# Reading an antibody interface one swap at a time

The target was a pyridoxamine 5'-phosphate oxidase family protein from Dehalogenimonas etheniformans, possibly a single domain of it: MVLRTSKGVAAVRNIIINQLFAVLTTTNANQPHCNLIAFVITDNLKTIVFATIRNTQKYINLVQNPLVSLLIDNRTNQPSDISNASAVTVFGLASEVSDEKARYADQLIQRYPRLAEFIKQADTAIVTISISHYLLSDFHNTKRIKVK

The starting binder was an antibody Fv: VH: EVKLHQSGAELVNPGASVKISCKAPGYTFSQFWIEWVKQRPGHGLEWIGEILLAPGITNYNEKFKDKATFTADTSSNTAYMQLSSLTSDDSAVYYCAKGAMRYWGQGTTVTVSS VL: DIELTQSPSSMYASLGERVTITCKASQDISKFLNWFQQKPGKSPKTLIYHNDDLADGVPSRFSGSGSGQDYSLIISSLEFEDMGIYYCLQSRNYPYTFGGGTKLELK

Here is the predicted structure of the unmutated complex.
Amino acid sequence: MVLRTSKGVAAVRNIIINQLFAVLTTTNANQPHCNLIAFVITDNLKTIVFATIRNTQKYINLVQNPLVSLLIDNRTNQPSDISNASAVTVFGLASEVSDEKARYADQLIQRYPRLAEFIKQADTAIVTISISHYLLSDFHNTKRIKVK
Amino acid sequence: EVKLHQSGAELVNPGASVKISCKAPGYTFSQFWIEWVKQRPGHGLEWIGEILLAPGITNYNEKFKDKATFTADTSSNTAYMQLSSLTSDDSAVYYCAKGAMRYWGQGTTVTVSS
Amino acid sequence: DIELTQSPSSMYASLGERVTITCKASQDISKFLNWFQQKPGKSPKTLIYHNDDLADGVPSRFSGSGSGQDYSLIISSLEFEDMGIYYCLQSRNYPYTFGGGTKLELK
């Protein structure tokens, strides 16, 4: 069931904007690979932006297979997380930015000013994830959210 | 192109508090830092501190830690700075800035009456 | 705290002249340095951020350079509108600190 409710979208937005890092999942010939990324999301909830050095496993993987997912959660590492924590899984297609690179890099630098030198390096790629849908979940329930 | 809008000038009594607002355009869902800067004649520019609007992480210049308190409203992309226990030394122009200080507000003049 | 020393504190220059303003940090700031211009009664305007990136709408006659502790703002050909006070800022270490300013006046 695809939910278009303002509550579902608002819940997804609230989790994403309140977390500094996401777990990116890429694949290499059916082998999953996970790593942390710093990221920003566009106001329309359709695009996530991150930076990576090209000589990394995540970049090699996403070039070969652009299907990626992200996990973003609000856990606090307390037992109350079982009742209270939620996670957002993001599904989408990764693509290196060639057009508008400076604009996307600027968005990342605004949230992560201390990464400015890293983001500006010549061997750093700026990658967008075109989001197809979200899963909003806790330990009991899962809902599919699609932003039109 | 990015415009920060600050609240208007304040004339206040010693010992009072004042709260200055800084509103940013709402593109990027509060995914940015707001810097606060004080300017007085003869004292140059001073960095007061900063806030990342979501999730509300703050860093204060130790000099201002007992003077300034930062808050934010992520639904309106507005940062706030409260100045407490005002004295004549607090009379200044206060700026907010965004994007590693690439975009500046118009300034808010605070005058503490003698 | 990282101290920024601007030189000169004031200067006179002629239209069309190449102007160089320096900012020396008390320790390595790894290019986390901005340059601002402020005109009387106005808020600061950012010219250069992260050492050498030109801010939007700033004329190409402005440039920044440097590394480590030593940084410069260069105006390749001074125009009348360039008069004002110039500041540097480091954002490498907390607290962020400003230079004392350089007042640029027409000769």
């Amino acid at each position: 069931m695809v939910l278009r409710t303002s509550k579902g979208v608002a819940a997804v937005r609230n989790i994403i904007i309140n977390q500094l890092f996401a777990v990116l999942t890429t694949t290499n010939a059916n082998q999953p690979h996970c790593n942390l990324i710093a990221f920003v999301i566009t106001d329309n909830l359709k695009t996530i932006v991150f930076a990576t050095i090209r000589n990394t496993q995540k970049y090699i993987n996403l070039v070969q297979n652009p299907l990626v997912s992200l996990l973003i959660d609000n856990r606090t590492n307390q037992p109350s997380d079982i009742s209270n924590a939620s996670a957002v899984t993001v599904f989408g297609l990764a693509s290196e930015v060639s057009d508008e690179k400076a604009r996307y890099a600027d968005q990342l630098i605004q949230r992560y000013p201390r990464l400015a030198e890293f983001i500006k390096q010549a061997d750093t790629a700026i990658v967008t994830i075109s989001i197809s849908h979200y899963l909003l979940s806790d330990f009991h329930n899962t809902k599919r959210i699609k932003v039109k | 192109e990015v415009k920060l809008h600050q609240s208007g000038a304040e004339l206040v009594n010693p010992g009072a508090s004042v709260k200055i607002s800084c509103k940013a355009p709402g593109y990027t869902f509060s995914q940015f830092w707001i810097e606060w800067v004080k300017q007085r004649p003869g004292h140059g520019l001073e960095w007061i501190g900063e806030i990342l609007l979501a999730p509300g992480i703050t860093n204060y210049n130790e000099k201002f830690k007992d003077k300034a308190t930062f808050t934010a409203d992520t639904s309106s992309n507005t940062a706030y700075m409260q100045l407490s226990s005002l004295t004549s030394d607090d009379s200044a122009v206060y700026y907010c800035a965004k994007g590693a200080m690439r975009y500046w507000g118009q300034g808010t003049t605070v005058t503490v009456s003698s | 705290d990282i101290e920024l020393t601007q030189s000169p504190s004031s200067m006179y220059a002629s239209l069309g002249e190449r102007v160089t303003i320096t900012c020396k940090a008390s320790q390595d700031i790894s290019k986390f340095l901005n340059w601002f211009q402020q005109k009387p009664g106005k808020s600061p305007k950012t010219l250069i951020y992260h050492n050498d990136d030109l801010a939007d709408g700033v004329p190409s006659r402005f440039s920044g350079s440097g590394s480590g502790q030593d940084y410069s703002l260069i105006i390749s050909s001074l125009e009348f509108e360039d008069m004002g006070i110039y500041y540097c800022l480091q954002s490498r270490n907390y607290p962020y600190t400003f230079g004392g300013g350089t007042k640029l006046e027409l000769k």

Residues are numbered sequentially along each chain, and those without a heavy or light label belong to the target. At the start, the heavy chain lay against the target's helical Arg13 and Ile17, the loop from Val40 to Leu45, and the helix bearing Asp106, Gln110 and Arg111. The light chain met the stretch from Arg114 to Lys120.

All structures and outcomes here were computed, and no experiment supports any statement about binding. Each round was compared with the parent sequence, the best design up to that point.

## The rim of the site

Round 1 paired heavy Leu52Phe with light Ser30Pro. The leucine had grazed target Leu20 and Arg111, and the serine Glu117. The result was a large predicted loss. No reliable pose emerged, so crowding by the ring or strain from proline remained guesses.

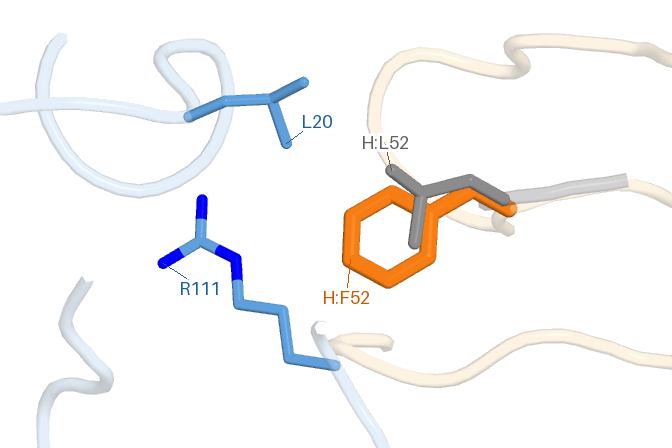
Heavy Leu52Phe near target Leu20 and Arg111, with the old side chain gray, the new one orange and target residues blue. The close-ups each come from a single predicted structure, whose polar contacts are dashed; the text goes by what most predictions agree on, which may be fewer bonds.

Round 2 combined heavy Tyr27Arg/Arg102Gly with light Asn93Asp/Tyr96Gln. Heavy Tyr27 had rested on target Asp43, heavy Arg102 had formed a salt bridge with Asp106, and both light residues had brushed Arg114. Predicted binding fell steeply, and the complex could not be placed with confidence. Removing the ring or the charge pair may have been responsible.

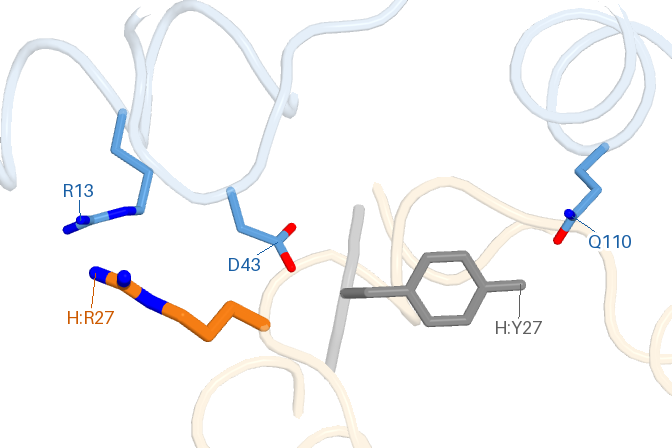
Heavy Tyr27Arg, laid onto the parent's pose, with target Arg13, Asp43 and Gln110.

## The first loop of each chain

Round 3 tried heavy Phe32Val and light Phe32Tyr, whose rings had skimmed target Gln110 and leaned on Arg114, respectively. The prediction held level. The tyrosine hydrogen-bonded to the backbone of Arg114 and Glu117, and the valine packed against Gln110. Heavy Phe29 lost contacts, however, perhaps offsetting these.

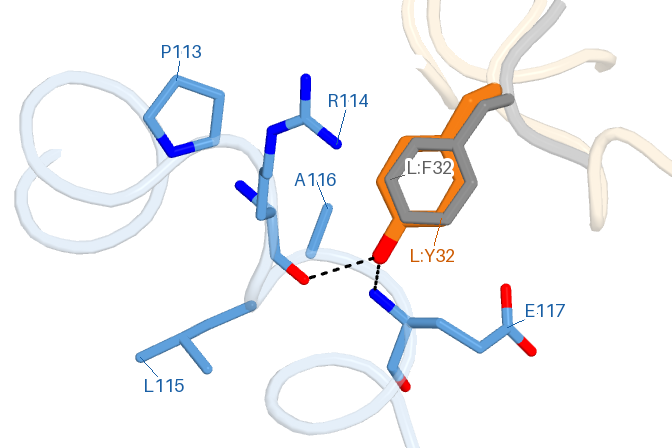
Light Phe32Tyr beside target Arg114, Ala116 and Glu117.

In round 4 came heavy Phe29Ser and light Arg92Leu. The phenylalanine had packed against target Arg13, Ile17, Asp43 and Leu45. The arginine had bonded to Arg114 through its backbone while bringing like charges together. Neither a predicted gain nor a loss followed. Serine only grazed Asp43, and leucine kept the backbone bond. Either the ring mattered little or relief from repulsion balanced its removal.

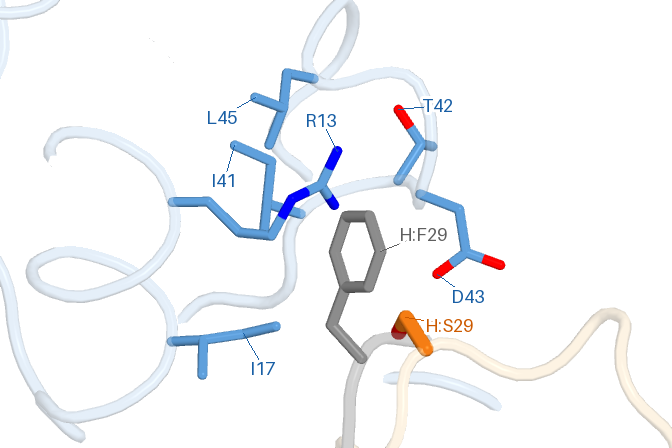
Heavy Phe29Ser among target Arg13, Ile17, Asp43 and Leu45.

Round 5 revisited that ring with heavy Phe29Leu and added light Tyr96Arg, at the edge of target Arg114. Again the prediction was essentially unchanged. Leucine made no lasting contact and arginine merely brushed Pro113, strengthening the inference that heavy Phe29 was dispensable.

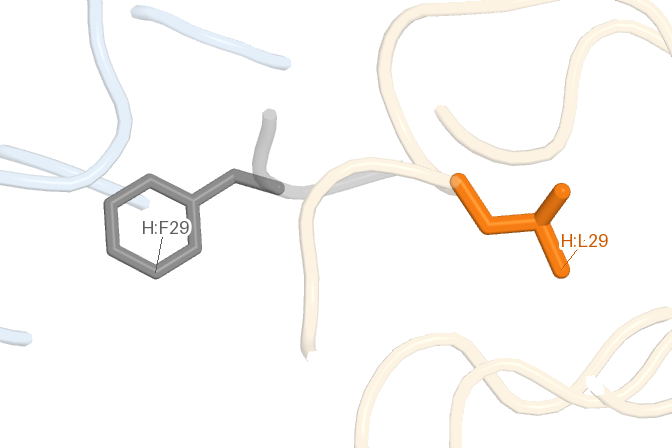
Heavy Phe29Leu, with the old binder laid onto the new pose and no target residue near enough to draw.

Round 6 introduced heavy Phe29Ser/Phe32Tyr/Ile34Met/Ala100Val. Besides heavy Phe29's packing, the old residues had offered only heavy Phe32's faint touch on target Gln110. This brought a predicted gain, and the variant became the parent sequence. The valine now packed against Pro113, while the other new residues touched little or nothing. That nonpolar pairing plausibly helped, though no swap was tested alone.

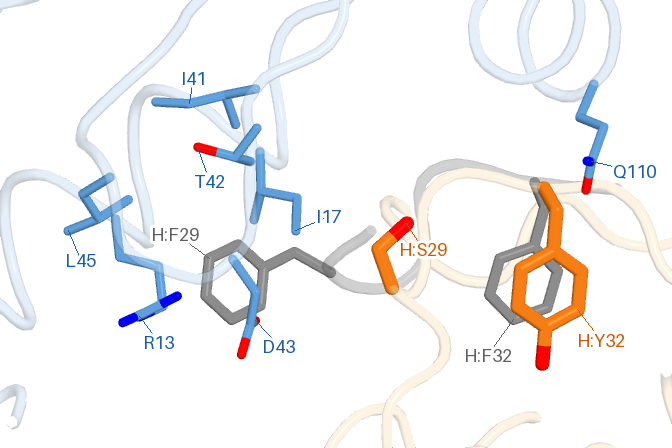
Heavy Phe29Ser and Phe32Tyr with target Arg13, Ile17, Asp43, Leu45 and Gln110.

Round 7 made heavy Tyr32Phe and light Phe32Tyr. The heavy ring had been grazing target Gln110, and the light one packing on Arg114 and Glu117. Predicted binding stayed about where it was. The light tyrosine again bonded to their backbone, but such bonds may barely repay the cost of displacing water.

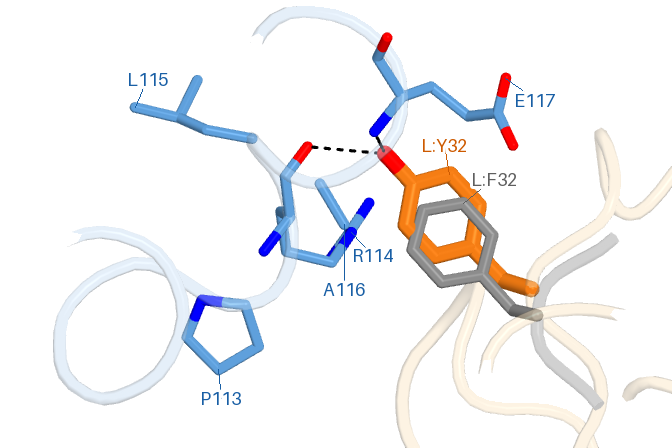
Light Phe32Tyr against target Pro113, Arg114 and Glu117.

For round 8 the swaps were heavy Gln31Trp/Trp33Thr. The glutamine had nestled against target Ile17, Val40 and Arg111 and bonded to the Ile41 backbone. The tryptophan had bonded to the Arg111 backbone and covered Pro113. A large predicted loss followed, with no dependable pose. A bulky indole might not have fitted the glutamine's niche.

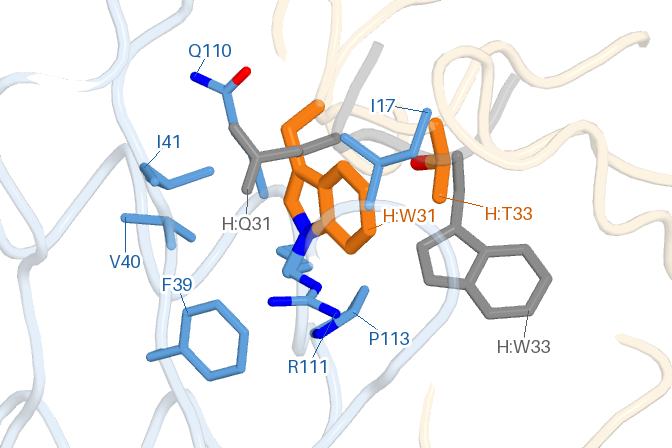
Heavy Gln31Trp and Trp33Thr with target Ile17, Val40, Ile41, Arg111 and Pro113.

Round 9 joined heavy Trp33Pro to light Phe32Tyr, replacing the rings on target Pro113 and on Arg114 and Glu117, respectively. The pair gave a predicted gain and entered the parent sequence. Proline scarcely reached Gln110 and Arg111, and tyrosine bonded to the Arg114 backbone and packed on Ala116. Heavy Tyr27 gained backbone bonds to Arg13 and Asp43. Since the light swap had twice appeared without benefit, proline may have helped by reseating the heavy loop.

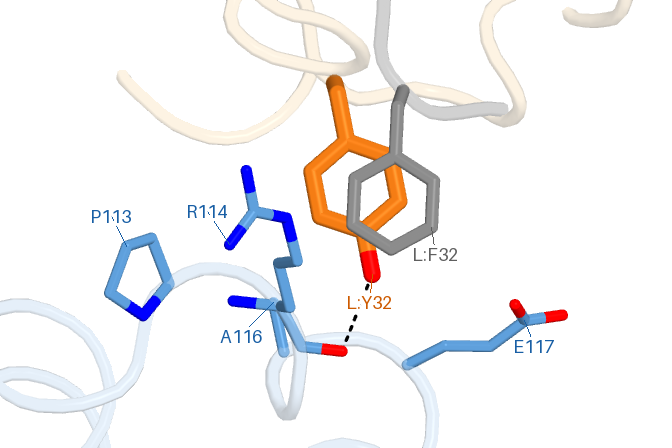
Light Phe32Tyr near target Arg114, Ala116 and Glu117.

Round 10 tested heavy Gly26Asp, where glycine had lightly touched target Asp43, with light Tyr32Met, at the ring just described. The predicted loss was large. Aspartate put its negative charge near Asp43, and heavy Tyr27 lost its backbone bonds. Methionine kept the Ala116 contact but not the Arg114 bond. Charge repulsion was a likely contributor.

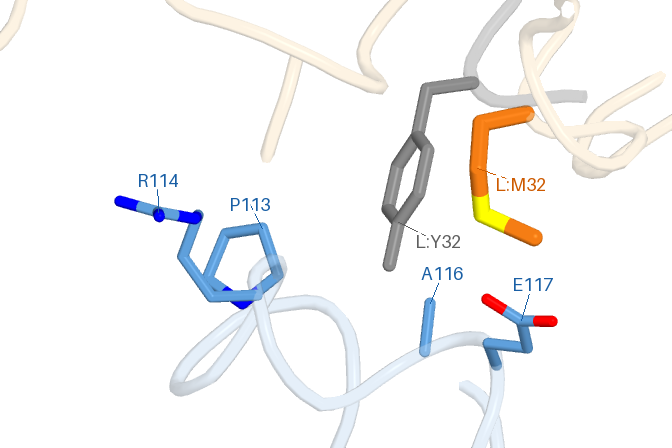
Light Tyr32Met facing target Arg114, Ala116 and Glu117.

## Around Asp106 and Asp43

Round 11 made heavy Ser30Thr/Arg102Tyr. The serine had skimmed target Arg13 and Ile17, while the arginine had paired with Asp106 and packed on Gln110. This produced a predicted loss. Threonine behaved like serine, and tyrosine kept only the packing, which pointed to the missing salt bridge.

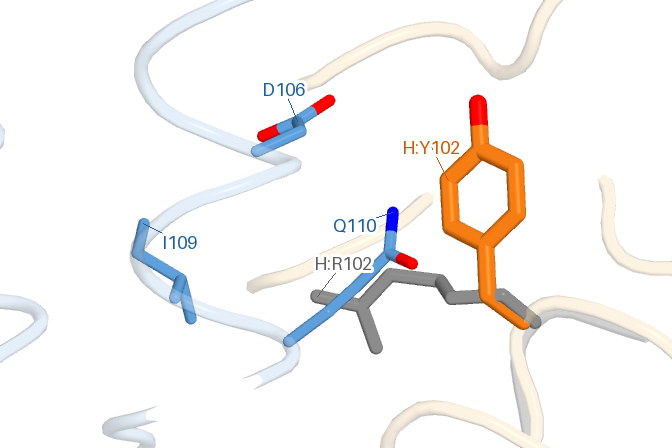
Heavy Arg102Tyr with target Asp106, Ile109 and Gln110.

Round 12 changed the same arginine within heavy Thr28Val/Arg102Thr. By then heavy Thr28 was packed against target Ile17, Ile41 and Asp43, hydrogen-bonding to Asp43 and the Ile41 backbone. The outcome was another predicted loss. Valine, similar in shape but lacking the hydroxyl, held no stable contact, and the new threonine bonded to Gln110 without replacing the salt bridge. Either change could have accounted for it.

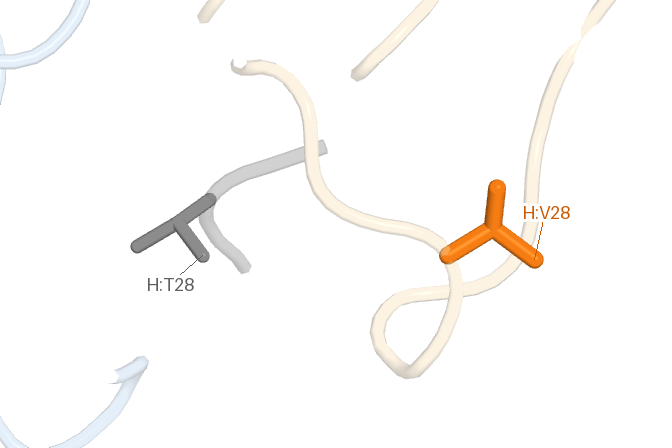
Heavy Thr28Val, with the old binder laid onto the new pose and no target residue within drawing range.

## The second and third loops and their neighbours

Round 13 combined heavy Ser29Phe/Ala54Leu with light Tyr32Phe/Tyr94Thr. Heavy Ser29 had grazed target Asp43, and heavy Ala54 had fitted against Ile17 and Asn18. Light Tyr32 had bonded to Arg114, which light Tyr94 only brushed. A severe predicted loss resulted, without a trustworthy pose. Leucine may have been too large for the alanine's place, though the cause could not be isolated.

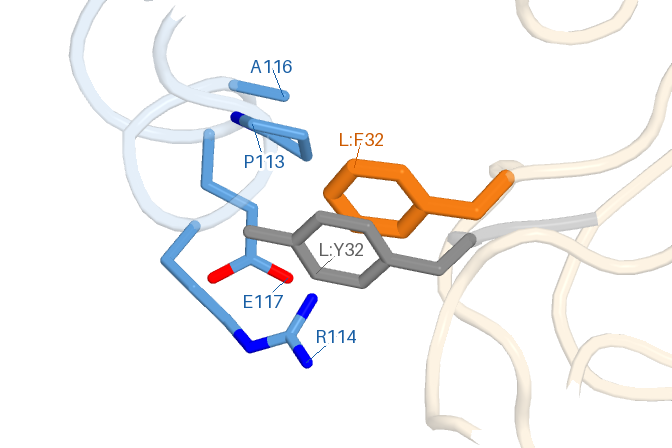
Light Tyr32Phe alongside target Pro113, Arg114 and Ala116.

Round 14 tried heavy Leu53Met/Met101Phe, at positions with no persistent target contact. A predicted gain made this the parent sequence. Neither new residue engaged the target, although light Tyr32 picked up packing on Glu117. The contacts did not explain the gain, which may have reflected better support for the loops.

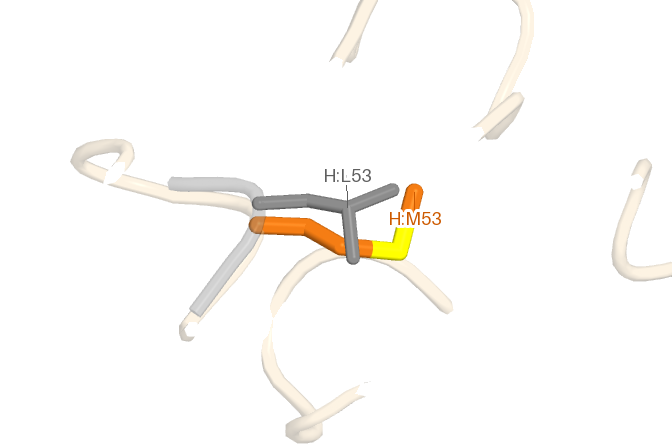
Heavy Leu53Met, with no target residue close enough to show.

Round 15 paired heavy Gly99Glu with light Tyr49Asn. The glycine had just reached target Gln110, and the framework tyrosine had rested on Asp106. Predicted binding dropped sharply. Glutamate bonded to and packed on Gln110, but heavy Arg102 lost its packing there, and asparagine lost touch with the target. The new bond apparently could not make up for these.

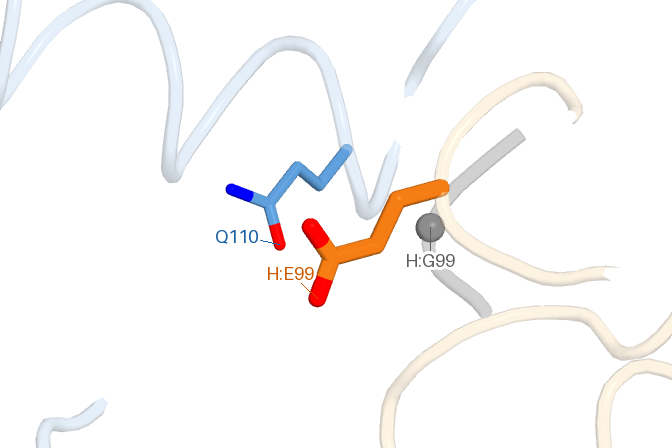
Heavy Gly99Glu next to target Gln110.

## The Asp43 loop and the Arg114 edge

In round 16, heavy Thr28Glu/Tyr32Val replaced the threonine bonded to target Ile41 and Asp43 and the ring lying on Gln110 and Arg111. The pair caused a large predicted loss. Glutamate made no steady contact, valine kept only Gln110, and heavy Tyr27 lost several contacts. As in round 12, a small hydroxyl-bearing residue seemed to suit heavy position 28, and an acid may also have been repelled by Asp43.

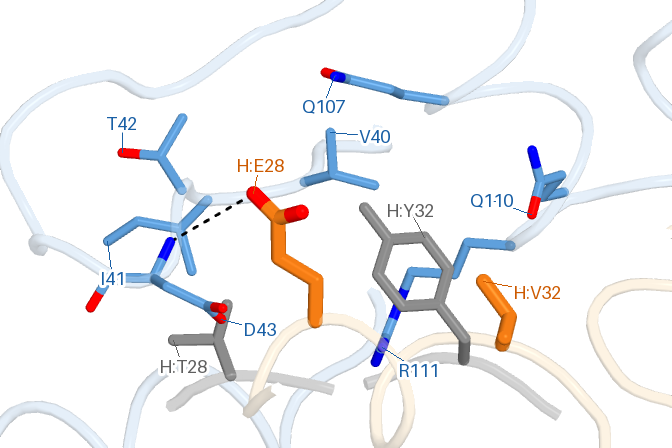
Heavy Thr28Glu and Tyr32Val with target Ile41, Asp43, Gln110 and Arg111.

Round 17 made light Arg92Ala/Tyr94Phe. Both old residues had grazed target Arg114, and the arginine Glu117 too. The prediction hardly moved. The replacements also barely met Arg114, suggesting a tolerant edge.

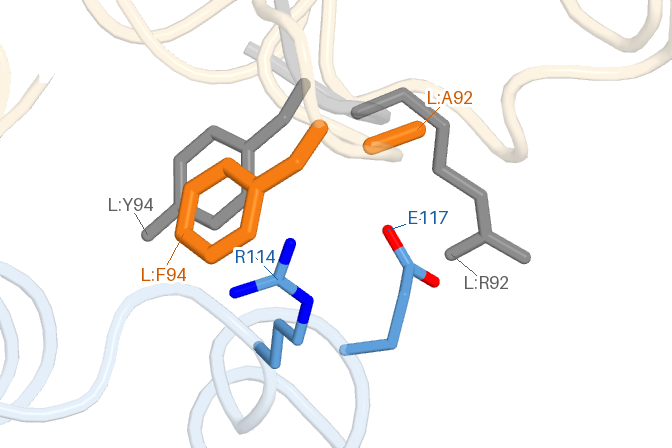
Light Arg92Ala and Tyr94Phe near target Arg114 and Glu117.

## The whole interface

The best design came from round 14 and showed a large predicted gain over the start, with a confidently modelled interface. It carried heavy Phe29Ser/Phe32Tyr/Trp33Pro/Ile34Met/Leu53Met/Ala100Val/Met101Phe and light Phe32Tyr.

Its sequence was: VH: EVKLHQSGAELVNPGASVKISCKAPGYTSSQYPMEWVKQRPGHGLEWIGEILMAPGITNYNEKFKDKATFTADTSSNTAYMQLSSLTSDDSAVYYCAKGVFRYWGQGTTVTVSS VL: DIELTQSPSSMYASLGERVTITCKASQDISKYLNWFQQKPGKSPKTLIYHNDDLADGVPSRFSGSGSGQDYSLIISSLEFEDMGIYYCLQSRNYPYTFGGGTKLELK

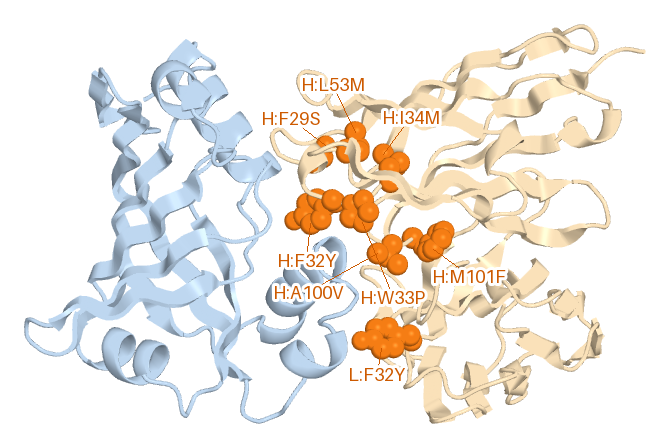
The final complex, with the target pale blue, the binder pale orange and side chains that differ from the start as orange spheres.

The predictions favored a close, hydrogen-bonded fit around target Arg13, Ile41 and Asp43, supplied by heavy Tyr27, Thr28 and Gln31. They favored arginine at heavy 102 opposite Asp106, with light Tyr49 alongside. Small nonpolar residues, heavy Ala54 and Val100, suited Ile17 and Pro113. Tyrosines at heavy and light 32 covered Gln110 with Arg111 and Ala116 with Glu117. Light His50, Asp52 and Asp53 held Lys120 through a hydrogen bond and salt bridges, though they were never varied.

Because swaps always came in groups, the warnings are inferences. The predictions argued against acids near Asp43, added bulk at heavy 31 or 54, and giving up the heavy Thr28 hydroxyl or the salt bridge to Asp106.